Designing a minibinder against a Fusobacterium single-stranded DNA-binding protein

The target is a single-stranded DNA-binding protein from an unclassified Fusobacterium.

Target sequence: MKLNNVNLIGRLTWDPEFNMSQSGSDYCKFSIAVNRPFKTDEADFIKCVAFGVKADIIKKYVHKGDRVGVSGRLQMGRYKIKDETRITYSVVVEAIELLSPKNKEIAQTNNDSWDDEDFPFL

Starting binder sequence: GFEETLEAVIEVFETIQDYLDEAAQLLAEGASDRDIESVFFFIIENLDAGHQLLRELVAEARGEEAQDAQEAIERYQELIDEFGGLMAQYNQ

Here is the predicted structure of the unmutated complex.
């Protein structure tokens, strides 16, 4: 039993970045702006990474400015550059919900026979 | 300098290879998506660090050092290709 769960709603700050691997690997990196409740012009920028089907959905339907719901876990990244240790944090996406009206419509019309019931399921 | 940057590149590449080997083992064992994706995340983080170090290496290279920089670029591409293969396997 592990208590590491992050749930956010925000808008992409730029178009998602995808890997350019020749093998067709499917991951994407993106950042969402999550507004602060008491400051009108301030947002927190949260880095996210998605793999597999979640990355495919983002590739097809999600662009800069689109609103998404993200559920996942917070993961620390740790690496060394020239004897300096760098620490980062990202949300590894476990579920994504398209919240912009255009994205919701596209995602629902692209469902196949195995997954066609969305609300509140997707 | 170039030598210090090259040493850092080699170290990061070894780290990436270790995570690639771990991811391959997790895939072969039928590990959970969460476990596999955690290792994939570490691979991505270190690939990003390696890319940044490679840019520095290329910018610092002079004369015969350009050959060492080119070899590092080729090794980096091999690591990316191996990762892509693991992700393709994972997505099956």

All structures and effects on binding described here come from computer predictions, not from measurements.

The first design makes the substitution F42Y in helix 2 of the binder, and predicted affinity is essentially unchanged. Phe42 only grazes the target's Gln75, Met76 and Gly77, whereas tyrosine settles against Gln75. Elsewhere, binder Ile80 loses contact with target Ser21. The added hydroxyl finds no hydrogen-bond partner on the target, and the starting sequence remains the running best.

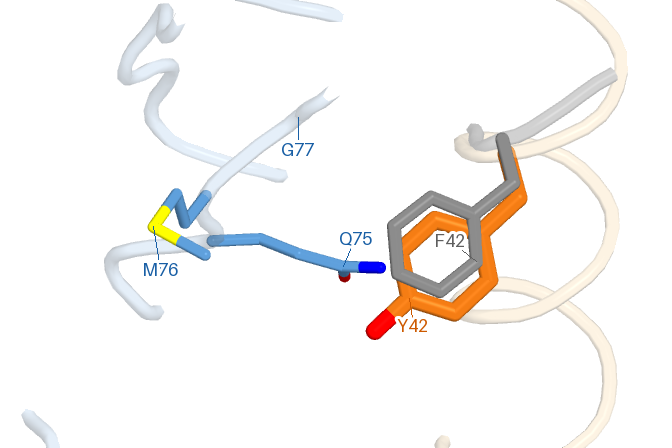
F42Y beside target Gln75, Met76 and Gly77, with the old side chain in gray, the new one in orange and target residues in blue. Each close-up shows one of several predicted models, with close polar atoms joined by dashes; the text follows the consensus of the predictions, so the two can differ.

With D81N in helix 3, predicted affinity stays about level. Asp81 lies just within reach of Gln22 in a target loop, and asparagine forms a hydrogen bond to it. An exposed hydrogen bond largely replaces one to water, which may explain the lack of gain. The substitution is not kept.

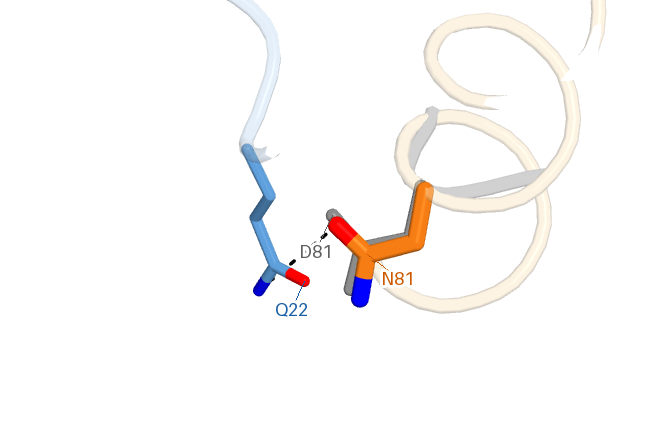
D81N with target Gln22.

Combining F40Y/Q77M/G84A decreases predicted affinity. Tyr40 rests on target Phe51 as Phe40 did, but Met77 gives up a faint contact with target Gln22, and Ala84 loses the hydrogen bond from the glycine backbone to target Ser23. A methyl group may hinder the close approach of this loop, although no one substitution can be singled out. The set is dropped.

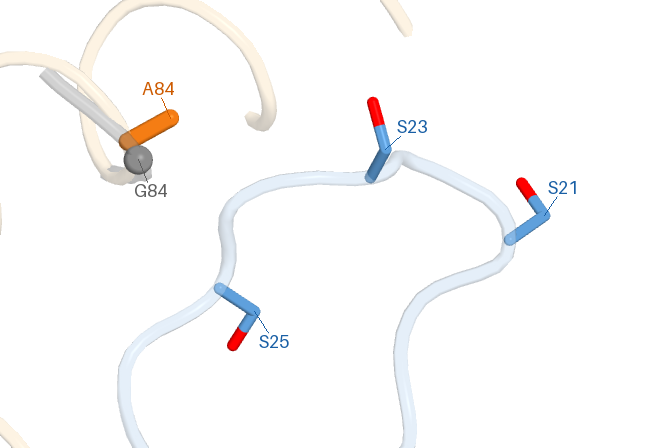
G84A with target Ser21, Ser23 and Ser25.

E4A, in helix 1, makes no appreciable difference to predicted affinity. Glu4 is only loosely associated with target Lys82, and alanine has no steady contact. The hydrogen bond from binder Ser38 to target Arg73 also disappears. Neither interaction seems essential here, and the running best stands.

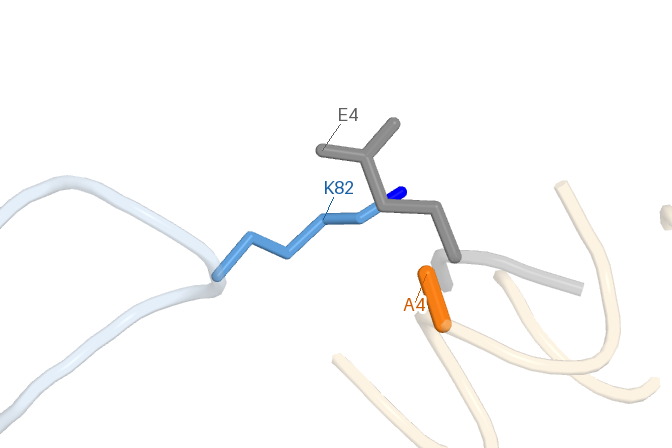
E4A with target Lys82.

The next design introduces I44S in helix 2, and predicted affinity increases. Ile44 lies against the target's Tyr27 and Phe51, while serine touches only Tyr27. In exchange, binder Phe41 gains contacts with target Phe51 and Met76, and binder Tyr90 reaches target Gly52. Removing bulk probably lets the helix seat more closely, so a smaller side chain can improve the packing of its neighbors. I44S becomes the running best.

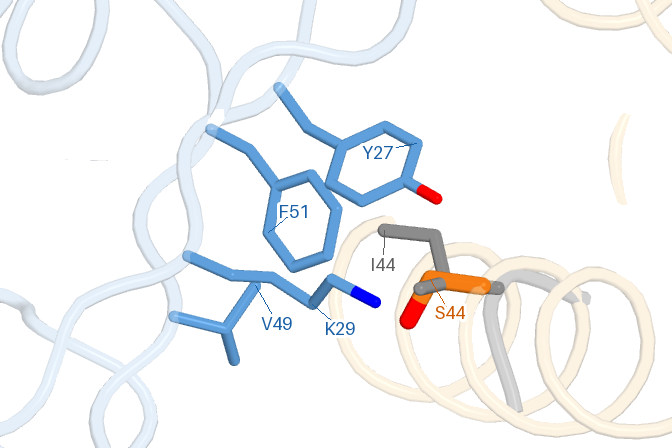
I44S among target Tyr27, Lys29, Val49 and Phe51.

Adding A8K/R34W/M87Q decreases predicted affinity sharply. Lys8 trades alanine's contact with target Lys82 for a salt bridge to target Asp83. Trp34 lies against target Lys2 and Arg73 but cannot keep arginine's salt bridge to Glu94. Gln87 hydrogen-bonds to the backbone of target Tyr27 while losing methionine's contact with Ser25. Binder Thr5 also loses its hydrogen bond to target Lys82. The new polar contacts apparently fail to offset the losses, whose separate costs are unknown, and the design is discarded.

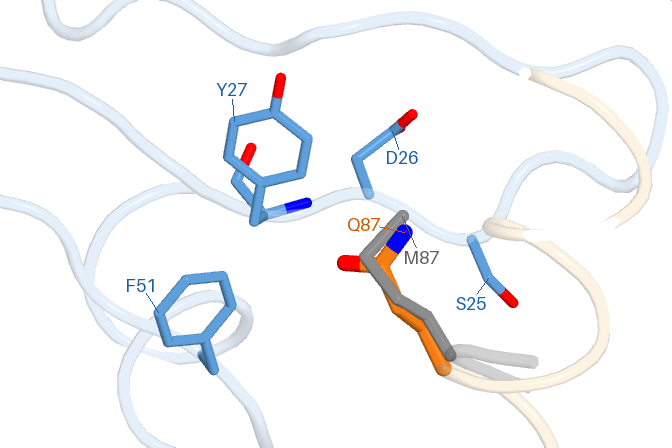
M87Q with target Ser25, Asp26, Tyr27 and Phe51.

M87W alone produces a large decrease in predicted affinity. Met87, in helix 3, fits along the target's Ser25, Asp26 and Tyr27; with tryptophan, the binder can no longer be placed reliably on the target. A rigid indole is probably too bulky for a surface that a slender, flexible methionine can follow. Met87 stays.

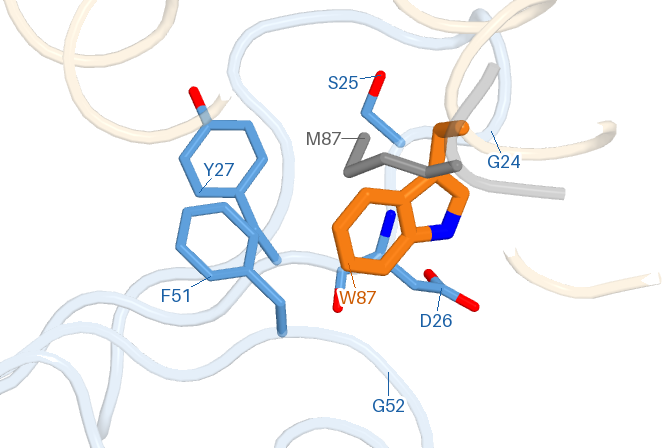
M87W near target residues Gly24 to Tyr27, Phe51 and Gly52.

Predicted affinity holds steady with F40M. Methionine covers target Phe51 much as phenylalanine does, suggesting that a nonpolar contact at this helix 2 position need not be aromatic. The running best keeps Phe40.

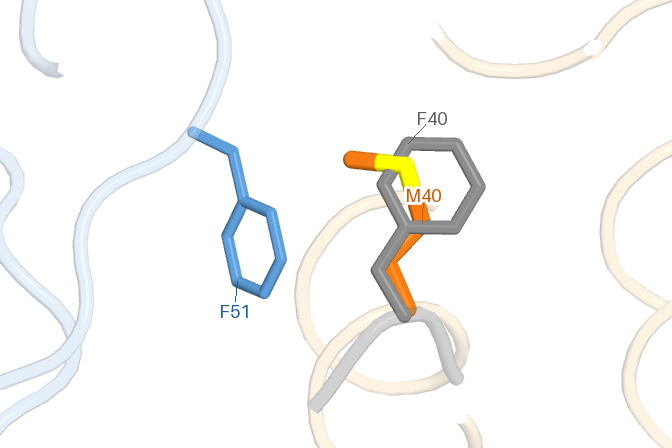
F40M with target Phe51.

For E37V, also in helix 2, predicted affinity decreases. Glu37 both leans on target Phe51 and forms a salt bridge with Lys54, and valine preserves only the first contact. Binder Ser44 and Glu45 gain contacts with target Phe51 and Lys29, respectively, while Ser38 and Tyr90 lose theirs with Arg73 and Gly52. The missing charge pair is the likeliest cause, since glutamate offers both a nonpolar stem and a charged tip. Glu37 is retained.

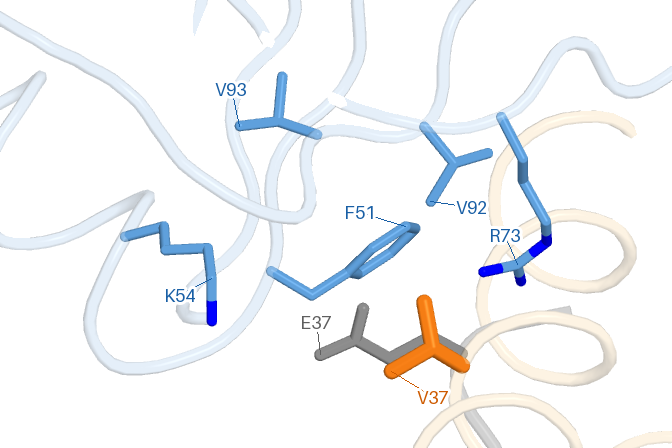
E37V with target Phe51, Lys54, Arg73, Val92 and Val93.

Changing helix 2 by N46Q/H51K/Q52E increases predicted affinity. Gln52 has no steady target contact, but Glu52 lies against target Ile81 and forms a salt bridge with Arg86. Gln46 skims target Arg78 and Tyr79, little more than asparagine did, and Lys51 just reaches target Asn19. Binder Glu45 gains a salt bridge to target Lys29, while Ala8 leaves target Lys82. The new charge pairs offer a plausible explanation, though the substitutions are not tested separately. All three join I44S in the running best.

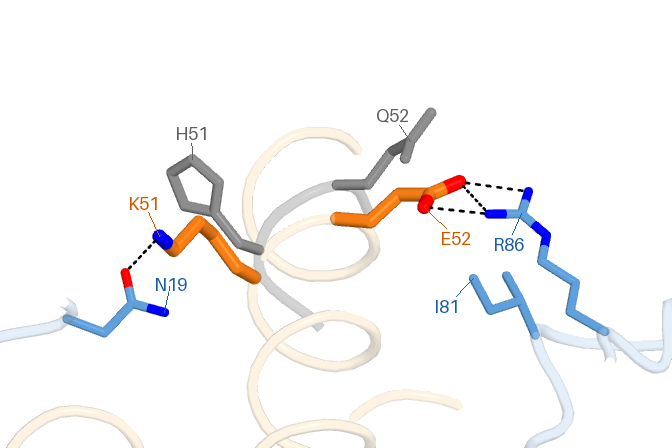
Q52E and H51K with target Asn19, Ile81 and Arg86.

The design F41Y/D81N/G84D decreases predicted affinity. Phe41 nestles among the target's Val49, Phe51, Gln75, Met76, Gly77, Ser90 and Val92. Tyrosine adds hydrogen bonds to Thr88 and Ser90 but loses Met76 and Gly77. Asn81 gives up the bond that Asp81 now makes to the backbone of target Gln22. Asp84 bonds to target Ser21 and Ser23, replacing glycine's backbone-to-backbone bond with Ser25. Extra hydrogen bonds may not repay a poorer fit and the cost of shedding water. None of the three is kept.

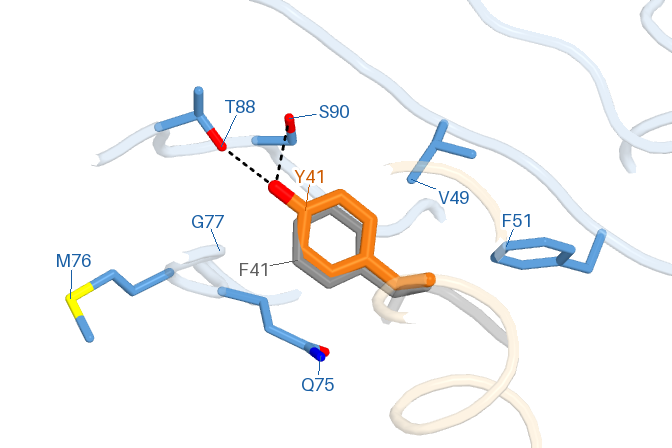
F41Y among target Val49, Phe51, Gln75, Met76, Gly77, Thr88 and Ser90.

G85R leaves predicted affinity about where it was. Gly85 in helix 3 brushes target Gly24, and the much larger arginine only brushes Ser23 and Gly24. The side chain probably points mostly into solvent, and it is not adopted.

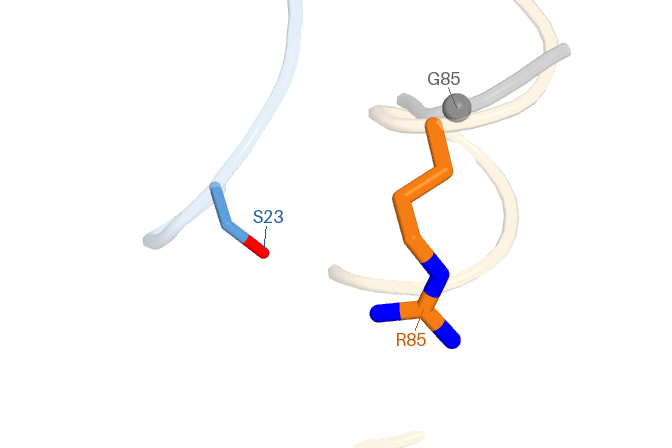
G85R with target Ser23.

Substituting E56P has little effect on predicted affinity. The salt bridge from Glu56 to target Lys82 disappears, and proline makes no steady contact, so this pair appears dispensable. Proline usually destabilizes a helix, and a level interface prediction does not establish that folding is unharmed. Glu56 remains.

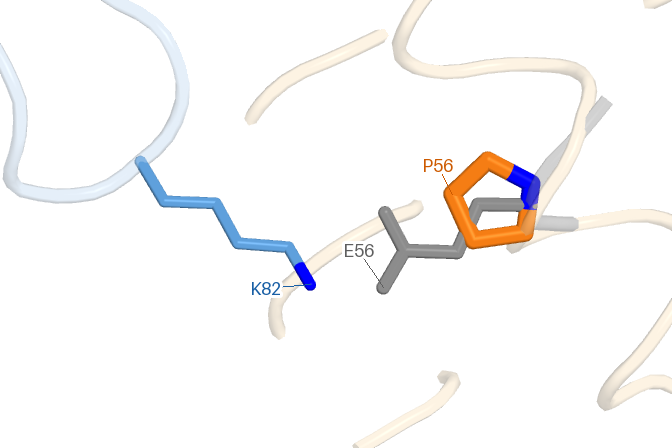
E56P with target Lys82.

With R34L/L53R/F83Y, predicted affinity decreases steeply, and no dependable binding arrangement emerges. In the running best, Arg34 pairs with target Glu94 despite the nearby positive charges of Lys2 and Arg73, Leu53 lies against target Ile81 and Lys82, and Phe83 meets target Tyr27. The substitutions remove a salt bridge partner, put a positive charge near Lys82 and add a hydroxyl to an aromatic contact. Any of these could contribute, and the set is rejected.

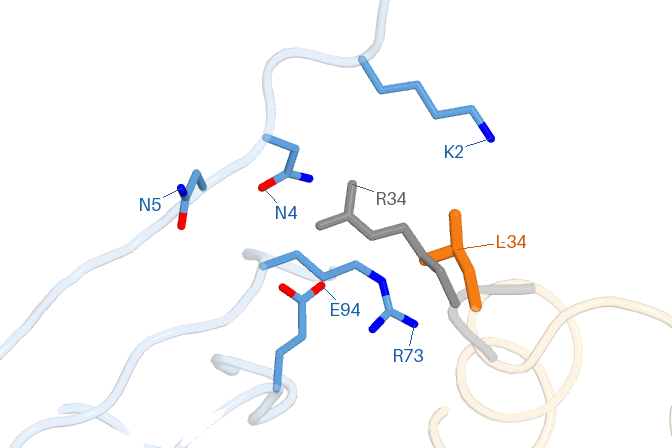
R34L with target Lys2, Asn4, Asn5, Arg73 and Glu94.

F40Y/F41E/E52M decreases predicted affinity. Tyr40 maintains the contact with target Phe51. Glu41 hydrogen-bonds to target Gln75 and Ser90 but loses phenylalanine's contacts with Val49, Met76 and Gly77, while Met52 loses target Ile81 and the salt bridge to Arg86. Both a charge in the largely nonpolar site and the broken ion pair are plausible costs. The running best is unchanged.

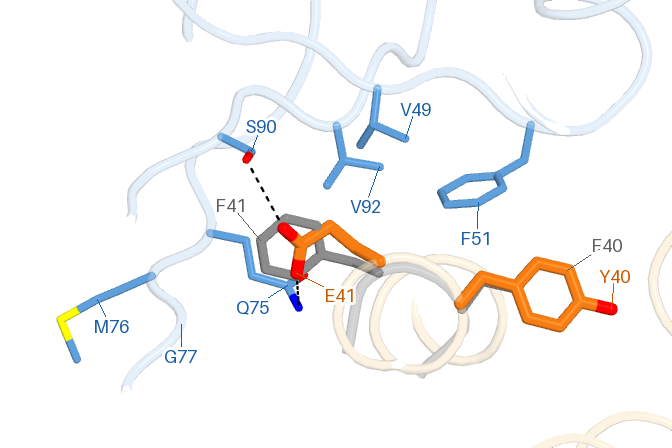
F41E and F40Y with target Val49, Phe51, Gln75, Met76, Gly77, Ser90 and Val92.

After S44T, predicted affinity is much the same. Threonine keeps serine's contact with target Tyr27 and also reaches Phe51, without displacing binder Phe41. The site seems to have room for an extra methyl group, and touching Phe51 is evidently not harmful in itself. Ser44 is carried forward.

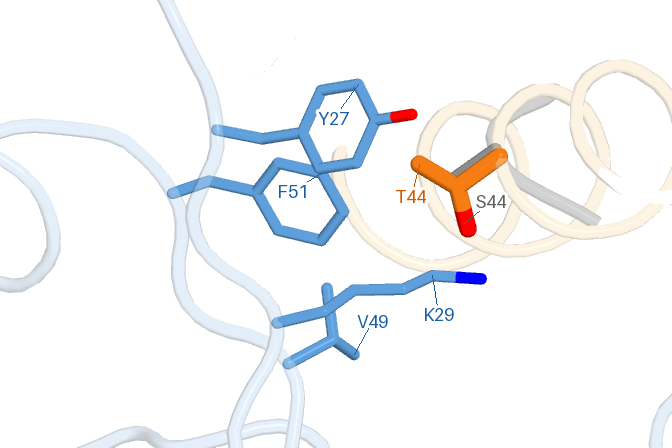
S44T among target Tyr27, Lys29, Val49 and Phe51.

Predicted affinity decreases when E37L/E52W/Q77H is introduced. Leu37 contacts target Phe51 and Val92, and Trp52 contacts Ile81, but the glutamates' salt bridges to Lys54 and Arg86 are gone. His77 meets target Ser21 where glutamine met Gln22, and binder Gly84 and Met87 both lose target Ser25. New hydrogen bonds from binder Arg34 to target Asn4 and Asn5 do not rescue the design. The result agrees with E37V in suggesting that nonpolar contact is a poor replacement for charge here, and the set is dropped.

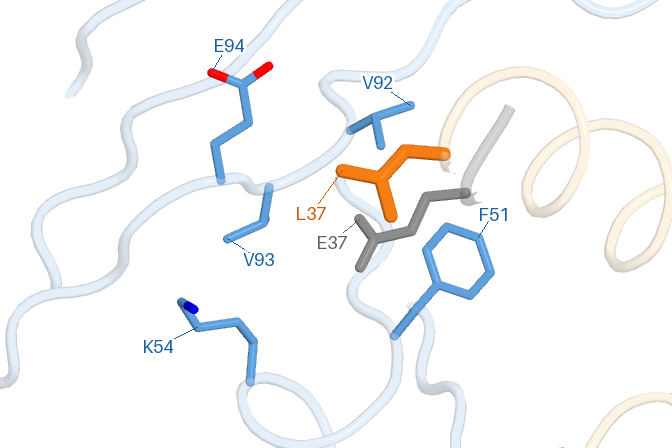
E37L with target Phe51, Lys54, Val92, Val93 and Glu94.

The combination S44I/D81N/G85A decreases predicted affinity. Restored Ile44 touches target Tyr27 and Phe51, while binder Phe41 loses Phe51 and Met76, the very contacts it gained with I44S. Binder Glu45 loses its salt bridge to target Lys29, and neither Asn81 nor Ala85 keeps a steady contact with the target loop. Because I44S helped on its own, crowding by isoleucine is the leading explanation, though the other substitutions may contribute. The design is not kept.

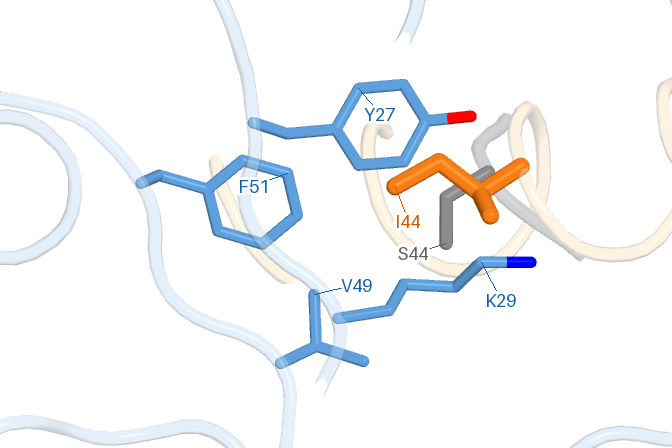
S44I among target Tyr27, Lys29, Val49 and Phe51.

A49L brings no clear change in predicted affinity. Leucine contacts target Tyr79 and Ile81 just as alanine does, while binder Glu52 loses its contact with Ile81. The larger side chain may simply take over surface that its neighbor already covered. Ala49 stays.

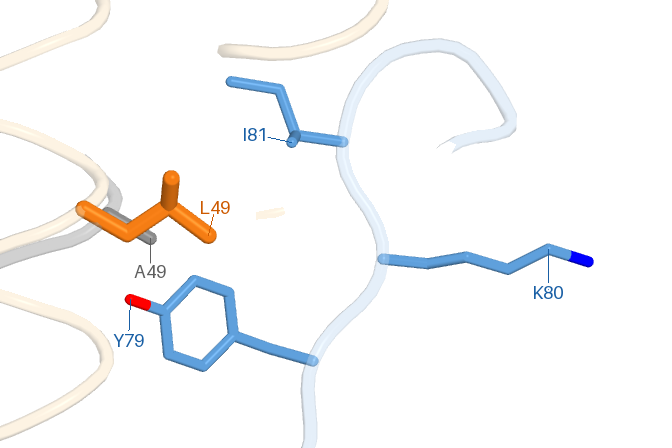
A49L with target Tyr79, Lys80 and Ile81.

The best design overall carries I44S/N46Q/H51K/Q52E. Its predicted affinity is higher than that of the starting binder, and its interface is modelled with confidence.

Final binder sequence: GFEETLEAVIEVFETIQDYLDEAAQLLAEGASDRDIESVFFFISEQLDAGKELLRELVAEARGEEAQDAQEAIERYQELIDEFGGLMAQYNQ

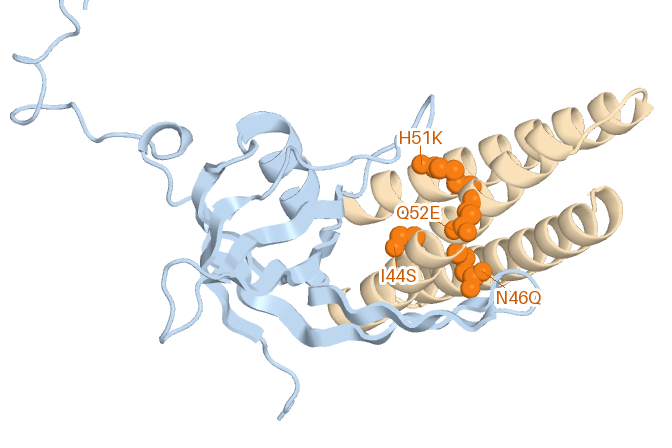
The final complex, with the target in pale blue, the binder in pale orange and side chains that differ from the start as orange spheres.

Against this target, the predictions favor a closely seated helix 2 with Phe41 lying among the target's Val49, Phe51, Gln75 to Gly77, Ser90 and Val92. Designs with tyrosine or glutamate at position 41 fare worse, although both carry other substitutions. Binder position 44 is best kept small, as serine or threonine, and position 40 can cover target Phe51 with phenylalanine or methionine.

Around this core, the predictions favor acidic residues facing the target's positive charges: Glu37 with Lys54, Glu52 with Arg86, and Glu45 and Asp48 with Lys29. Glu37 has the most direct support. Binder Arg34, paired with target Glu94, is also worth preserving, since both designs that replace it fall sharply, albeit alongside other changes. In helix 3, the favored arrangement has flexible Met87 along target Ser25 to Tyr27, Phe83 against Tyr27 and probably glycine at position 84 beside the loop.

The changes to avoid, on these predictions, are tryptophan at binder position 87, isoleucine at 44, nonpolar replacements for Glu37, and probably any new hydrogen bond bought at the expense of close packing. The single substitutions tried at binder positions 4, 42, 49, 56, 81 and 85 make little difference to predicted affinity.